A binder for this site on a GCN5-like N-acetyltransferase from Bacilli faces a mixed chemical problem: greasy side chains, backbone groups and charges of both signs all need suitable partners. Our candidate is a nanobody. Every effect on binding described here rests on a computed assessment of a modelled structure, not on an experiment.

Target sequence: MKEISMVKFTEGDFSDYFRLVSDVRVMAQITERAIPEEEARSNFDKLLKRNADGTSFGSYKVYDSSGGFLGLAHLTRSVEKQEEAEIGYMIVPDCWGLGYGSRIAGRLITMAENQGLERLTAVIDPKNTASKRILTKQGFVSVYQGTIDGLPGEILHKELLSIDDV

Starting nanobody: EVQLVESGGGLVQAGGSLRLSCAASGFTGTFPEMDWYRQAPGKQRVVVASIHIGGSTEYSNSVKGRFTISRDNAKNTVYLQMNSLKPEDTAVYYCAAERKLGNGFYQTYWGQGTQVTVSS

Structure prediction before any mutation:
Amino acid sequence: MKEISMVKFTEGDFSDYFRLVSDVRVMAQITERAIPEEEARSNFDKLLKRNADGTSFGSYKVYDSSGGFLGLAHLTRSVEKQEEAEIGYMIVPDCWGLGYGSRIAGRLITMAENQGLERLTAVIDPKNTASKRILTKQGFVSVYQGTIDGLPGEILHKELLSIDDV
Amino acid sequence: EVQLVESGGGLVQAGGSLRLSCAASGFTGTFPEMDWYRQAPGKQRVVVASIHIGGSTEYSNSVKGRFTISRDNAKNTVYLQMNSLKPEDTAVYYCAAERKLGNGFYQTYWGQGTQVTVSS
């Protein structure tokens, strides 16, 4: 498995973003459809706005040491609780089953620990067994499964060890 | 599926007021963010006002002090009160709302737009 790099998306990264979200296999358990280009452009422009806040929170382009695009990762601070954040990631299908999901999740957890966060959440489709398995191996525990805003949803939590607690 | 429908546009004389509404259907939760954008003839679509789930608001400099965004979460509706209208406010006004889905994916929904024309 090649080393991964994560950098925030910039305007020049739309084609990689679109390759990911236009693939129905990637989106099957998120939107239940591939995202058309015009929609993807709108979503991407909003993503860039969220990335422009000067913090380490946001959405990251993930690529390997050869410059090959792997997917995206994000770390989003909770609006309601300053000590909490949500993680998520999406990987191009050609790179599934190669350990990249676990590597990305581990990097997001390390980033969250470095920010002094106390809890991470992840939200997935309950049928997304691959993501659930990865998250469970990383110490996430399912705390809710049902309907979230009209779609199937599962919420997982991971409590983080603070530097002061070690 | 989420649908956004704008209303309240029209023709108004400079110095006048209009109130735009945007009602969402197909979604029973609360949007983290709702926005008003506008697109003047020959120009790019730009944000004019945003309102977050906690009630904080943001305005472009060109409308600050004249426009007020508000929301009614029980009706899933966002409003734009436009006062002291100027001819340069003439545009198609679009409502937008964000919804957070699984894997942290954000999907933006757009209305079809409502025309506002301000005559001098």

Numbering runs sequentially along each chain, without an antibody scheme. Replacements are always in the binder, and each design is built from and compared with the parent sequence, the best so far.

Problem: Up, down, or flat: predicted binding after Gly102→Asp and Gly104→Ser?

Solution: Up. Both CDR3 glycines only graze the target. Asp102 rests against target Ile124 and hydrogen-bonds to the backbone of target Asp125, despite their like charges. Ser104 meets target His74 and bonds to Glu86 and the Ile87 backbone. Either new side chain could supply the gain, and both carry forward.

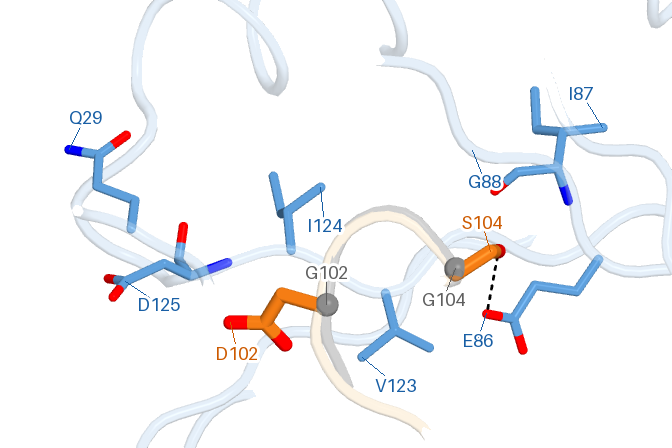
Gly102→Asp and Gly104→Ser, old residues gray and new orange, with target Glu86, Ile124 and Asp125 in blue. In every panel, a dashed line is a polar contact in that particular model; the text goes by what most predictions agree on, which may be fewer bonds.

Problem: Suppose Gly54→Val and Asp102→Arg are present. Is the nanobody predicted to bind more poorly?

Solution: Yes, far more poorly. In CDR2, Val54 brushes target Val79, where glycine has no steady partner. Arg102 replaces a like-charge pairing with salt bridges to target Glu32 and Asp125. These favorable-looking contacts do not explain the loss.

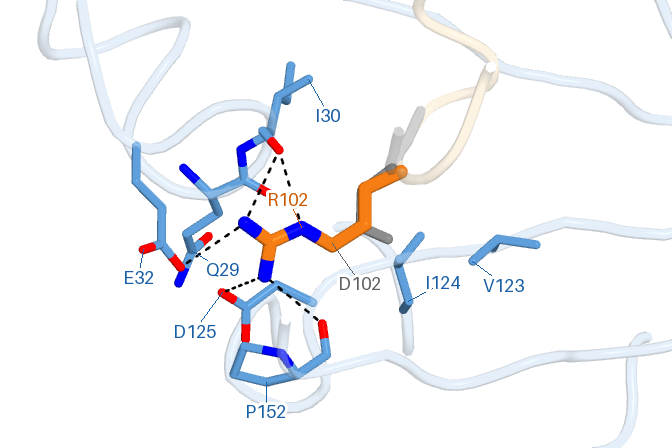
Asp102→Arg with target Glu32, Asp125 and Pro152.

Problem: Briefly: Asp102→Arg, Asn103→Asp, Gln107→Asn and predicted binding?

Solution: They impair it. In CDR3, Arg102 forms the same salt bridges, and Asn107 keeps glutamine's hydrogen bond to target Asn43. Asp103, lacking asparagine's amide donor, loses the bond to the target's Tyr89 backbone, which may contribute.

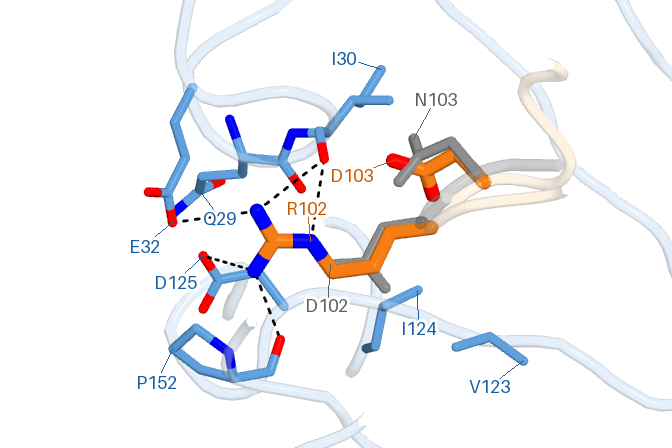
Asp102→Arg and Asn103→Asp with target Ile30, Val123 and Asp125.

Problem: Say we engineer in Asp102→Arg, Tyr106→Ser and Thr108→Leu. Gain, loss, or no real change in predicted binding?

Solution: Gain. Arg102 pairs with both target acids and bonds to the target backbone at Gln29, Ile30 and Pro152. Further along CDR3, Ser106 gives up tyrosine's packing against target Arg50, while Leu108 keeps threonine's contacts with target Asn43 and Lys46. Arginine also appears in two losing designs, so its companions seem to matter. All three replacements join the parent sequence.

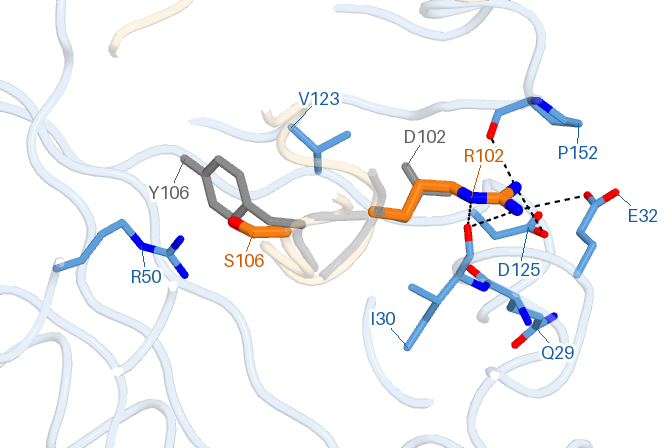
Asp102→Arg and Tyr106→Ser with target Glu32, Arg50 and Asp125.

Problem: Up, down, or flat: expected binding after Thr28→Asn, Arg102→Ile and Leu108→Ser?

Solution: Far down. Ile102 still touches target Ile30, Val123 and Ile124, but loses arginine's salt bridges and hydrogen bonds, the likeliest cost. Ser108 adds bonds to target Asn43, and Asn28 in CDR1 loses only a glancing contact.

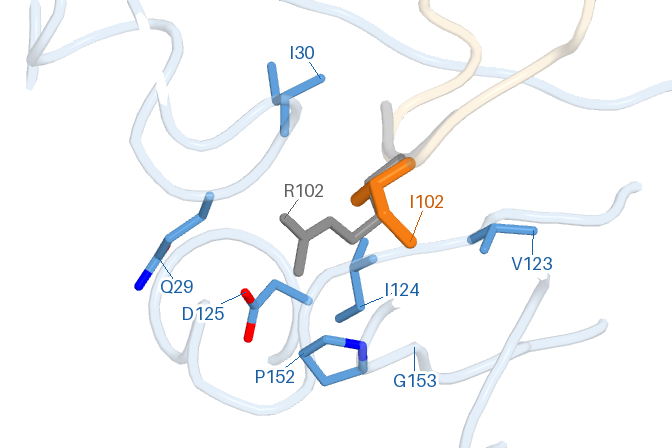
Arg102→Ile with target Ile30, Ile124 and Asp125.

Problem: Suppose Glu33→Leu, Asp35→Asn and Glu98→Asp are present. Do we expect a poorer binder?

Solution: Yes, the prediction is much poorer. In the parent sequence, Glu33 and Asp35 of CDR1 and Glu98 of CDR3 form salt bridges with the target's basic patch of Lys46, Lys49 and Arg50. The new residues merely skim Lys46, suggesting that this patch needs negative charge with enough reach.

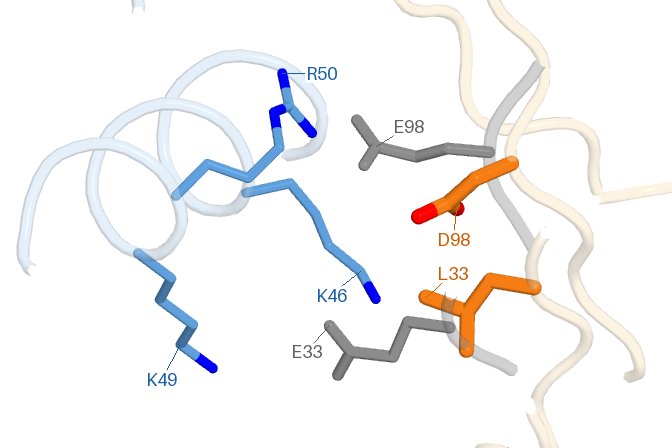
Glu98→Asp and Glu33→Leu with target Lys46, Lys49 and Arg50.

Problem: Briefly: Ser50→Thr, Phe105→Met, Ser106→Ala and modelled binding?

Solution: They impair it greatly. Phe105 of CDR3 fills a largely hydrophobic pocket of target Val21, Met27, Ile30, Thr31, Ile35 and Met90. Methionine reaches target Tyr17 but loses Met27, Thr31 and Ile35, so a flexible chain probably fits less well than a ring. Binder positions 50, in CDR2, and 106 touch only lightly before and after.

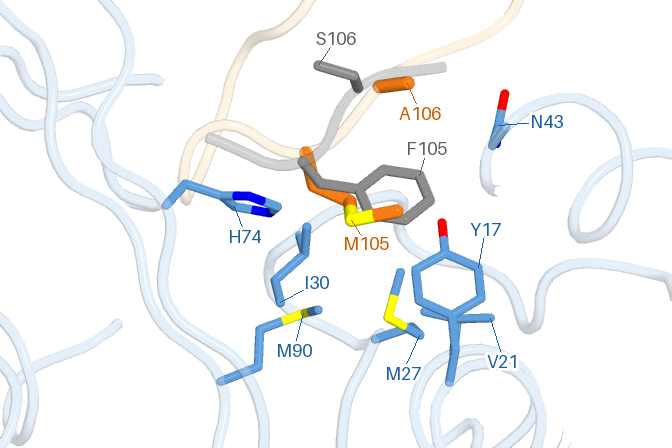
Phe105→Met and Ser106→Ala with target Tyr17, Met27 and Met90.

Problem: Say we introduce Arg99→His and Arg102→Asp. Gain, loss, or no real change in computed binding?

Solution: A large loss. The parent's CDR3 arginines pair with target acids, Arg99 with Asp149 and Arg102 with Glu32 and Asp125. The new design cannot be placed reliably on the target, so lost charge complementarity is only an inference.

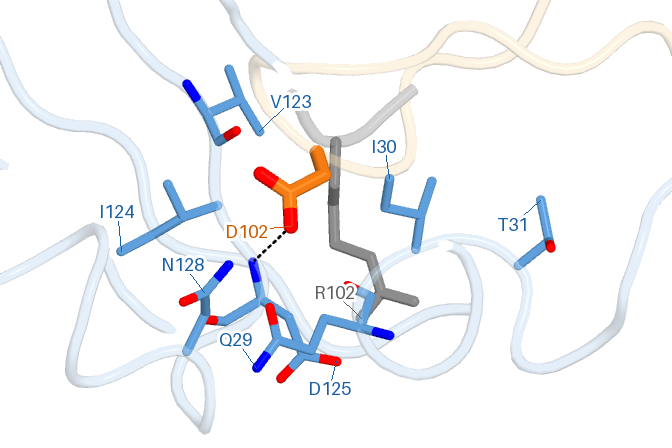
Arg102→Asp with target Ile30, Ile124 and Asp125.

Problem: Up, down, or flat: predicted binding after Phe27→Leu, Pro32→Glu and Leu108→Phe?

Solution: Sharply down. In CDR1, position 27 stays marginal, while Glu32 loses proline's contact with target Val79. Phe108 lies against target Asn43 and Lys46 but lacks leucine's backbone hydrogen bond to Asn43. Either loss could matter.

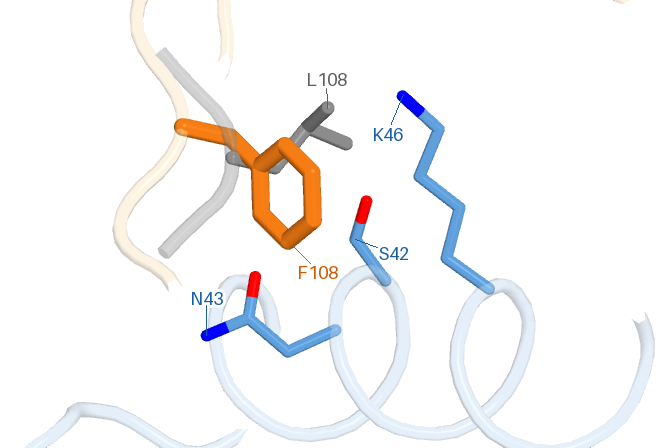
Leu108→Phe with target Ser42, Asn43 and Lys46.

Problem: Suppose Asn103→Asp, Phe105→Tyr and Leu108→Tyr are present. Does modelled binding become poorer?

Solution: Yes, much poorer. Asp103 again loses the target's Tyr89 backbone. Tyr105 bonds to target Asn43 but leaves Val21 and Ile35, and Tyr108 trades its backbone bond to target Asn43 for a bond to Arg50. The new polar contacts apparently fail to compensate.

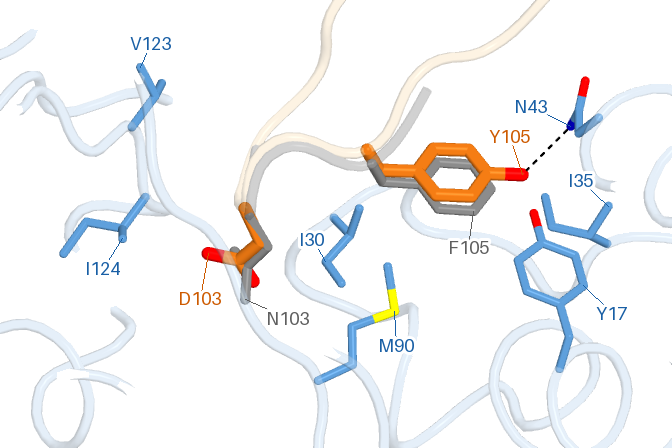
Phe105→Tyr and Asn103→Asp with target Ile35, Asn43 and Val123.

Problem: Briefly: Thr28→Ser, Ser104→Gly, Phe105→Tyr and predicted binding?

Solution: They impair it severely. Gly104 gives up serine's hydrogen bonds to target Glu86 and the backbone of Ile87 and Gly88. Tyr105 again exchanges pocket contacts for target Asn43, while position 28 remains peripheral. Both CDR3 changes plausibly hurt.

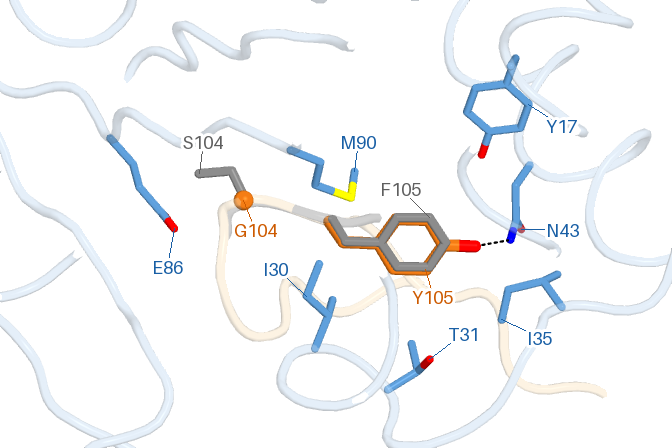
Phe105→Tyr and Ser104→Gly with target Ile35, Asn43 and Glu86.

Problem: Say we build in His52→Asn, Phe105→Tyr and Leu108→Tyr. Gain, loss, or no real change in expected binding?

Solution: A heavy loss. Asn52 in CDR2 gains only a faint touch on target Val79. Tyr105 keeps most of the pocket but misses target Val21, and Tyr108 loses the backbone bond to target Asn43. Binder Lys100 also loses its salt bridge to target Glu86, so the cause may be shared.

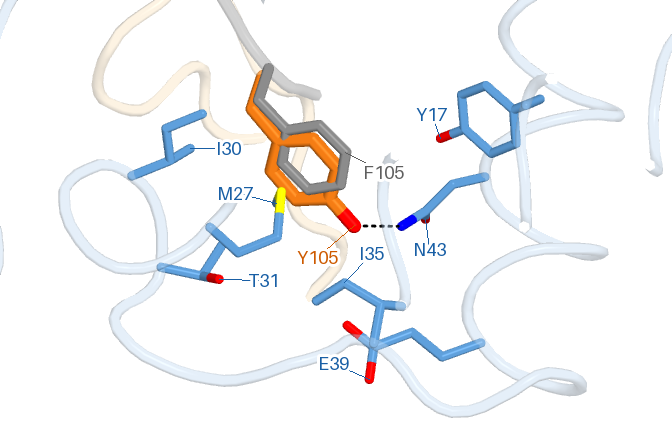
Phe105→Tyr with target Met27, Ile35 and Asn43.

Problem: Up, down, or flat: computed binding after Ser56→Val, Leu101→Tyr and Gln107→Asn?

Solution: Up. Leu101 of CDR3 hardly reaches the target, whereas tyrosine's broad ring settles against target Ile30, Thr31 and Leu151. Asn107 preserves the bonds to target Glu39 and Asn43, and position 56 in CDR2 has no steady contact either way. The added packing is the likeliest cause, though it is not tested alone. All three carry forward.

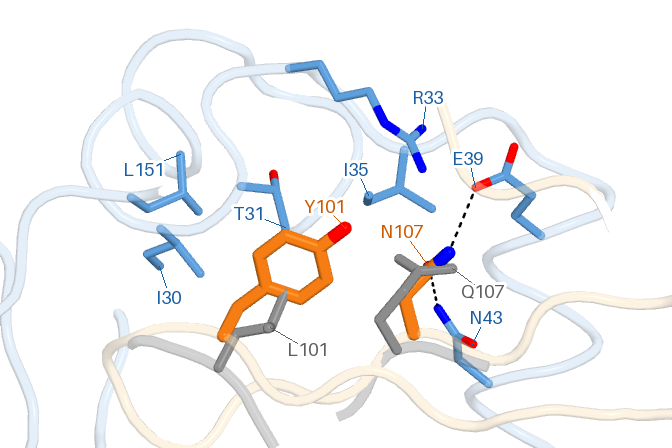
Gln107→Asn and Leu101→Tyr with target Ile30, Thr31, Asn43 and Leu151.

Problem: Suppose Asn103→Phe and Phe105→Arg are present. Is a poorer binder predicted?

Solution: Yes, a far poorer one. No trustworthy bound structure emerges, so the new contacts are unknown. Presumably Phe103 cannot replace asparagine's side-chain hydrogen bond, and charged Arg105 suits the greasy pocket badly.

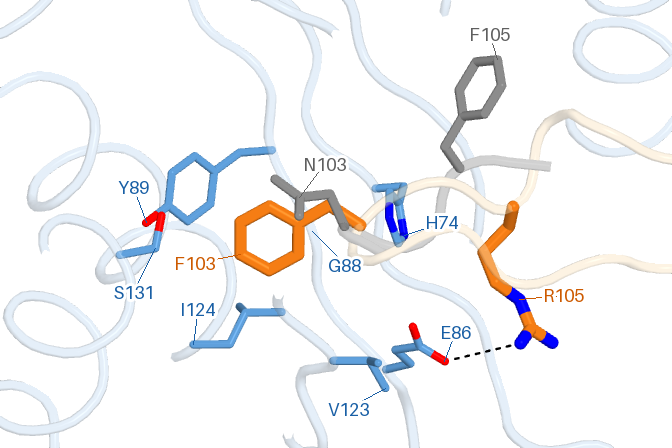
Asn103→Phe and Phe105→Arg with target His74, Tyr89 and Val123.

Problem: Briefly: Tyr101→Ser, Arg102→Tyr and expected binding?

Solution: They impair it greatly. Small Ser101 surrenders the ring's packing. Tyr102 retains a bond to the target's Pro152 backbone, but being neutral forms no salt bridges. Bulk at 102 seems no substitute for charge, although the two effects cannot be separated.

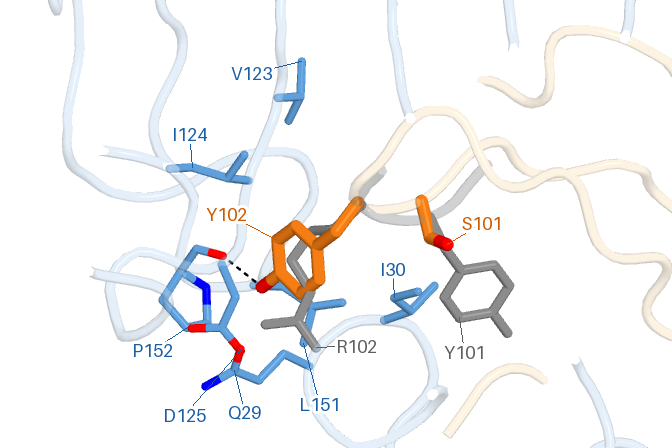
Arg102→Tyr and Tyr101→Ser with target Ile30, Asp125 and Pro152.

Problem: Say we engineer in Glu58→Ser, Asn103→Ser and Phe105→Tyr. Gain, loss, or no real change in predicted binding?

Solution: A large loss. Position 58 in CDR2 has no steady partner before or after. Ser103 swaps the target's Tyr89 backbone for other partners, including Glu86, and Tyr105 bonds to target Glu39 and Asn43. Both lose contact with target Ile30, suggesting that extra hydrogen bonds do not repay a disturbed fit.

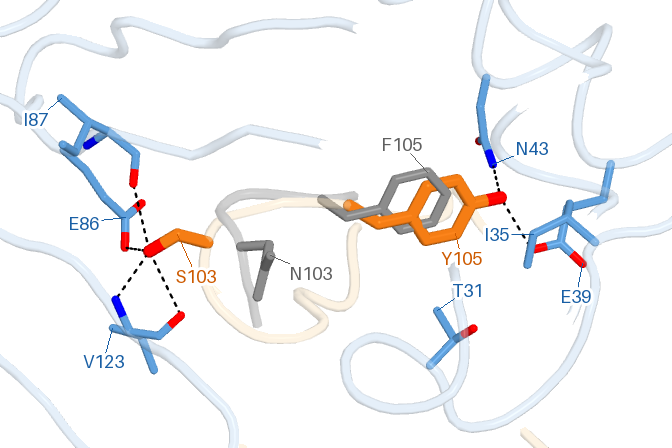
Phe105→Tyr and Asn103→Ser with target Glu39, Asn43 and Glu86.

The best design overall carries Ser56→Val, Leu101→Tyr, Gly102→Arg, Gly104→Ser, Tyr106→Ser, Gln107→Asn and Thr108→Leu. Its interface is modelled with confidence, and its predicted binding is far better than the starting nanobody's.

Final sequence: EVQLVESGGGLVQAGGSLRLSCAASGFTGTFPEMDWYRQAPGKQRVVVASIHIGGVTEYSNSVKGRFTISRDNAKNTVYLQMNSLKPEDTAVYYCAAERKYRNSFSNLYWGQGTQVTVSS

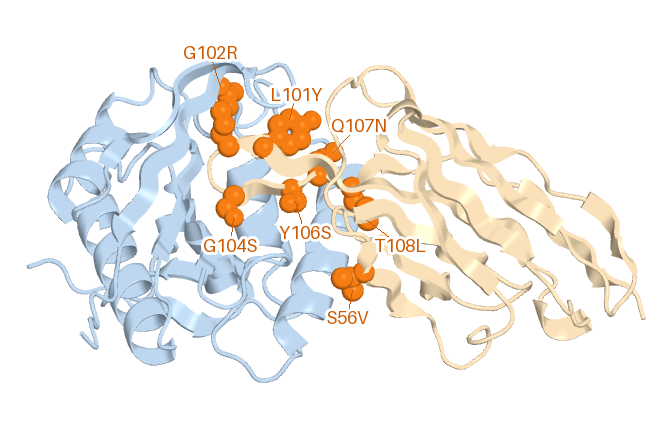
The final complex, target pale blue and binder pale orange, with side chains that differ from the start as orange spheres.

The predictions favor an interface carried by CDR3, though grouped replacements make each preference an inference. They favor an aromatic ring at 101 against target Ile30, Thr31 and Leu151, and arginine at 102 for target Glu32 and Asp125. Next come asparagine at 103 to bond with the target backbone, a small polar serine at 104, and phenylalanine at 105 for the hydrophobic pocket. An amide at 107 and the backbone of Leu108 hold target Asn43, while acids at binder positions 33, 35 and 98 answer the basic patch.

The predictions argue against stripping those acids, exchanging Arg102 for a neutral or acidic residue, removing the amide at 103, or placing an aromatic ring at 108. At 105, every design with a substitute fares far worse, even when that substitute adds only tyrosine's hydroxyl.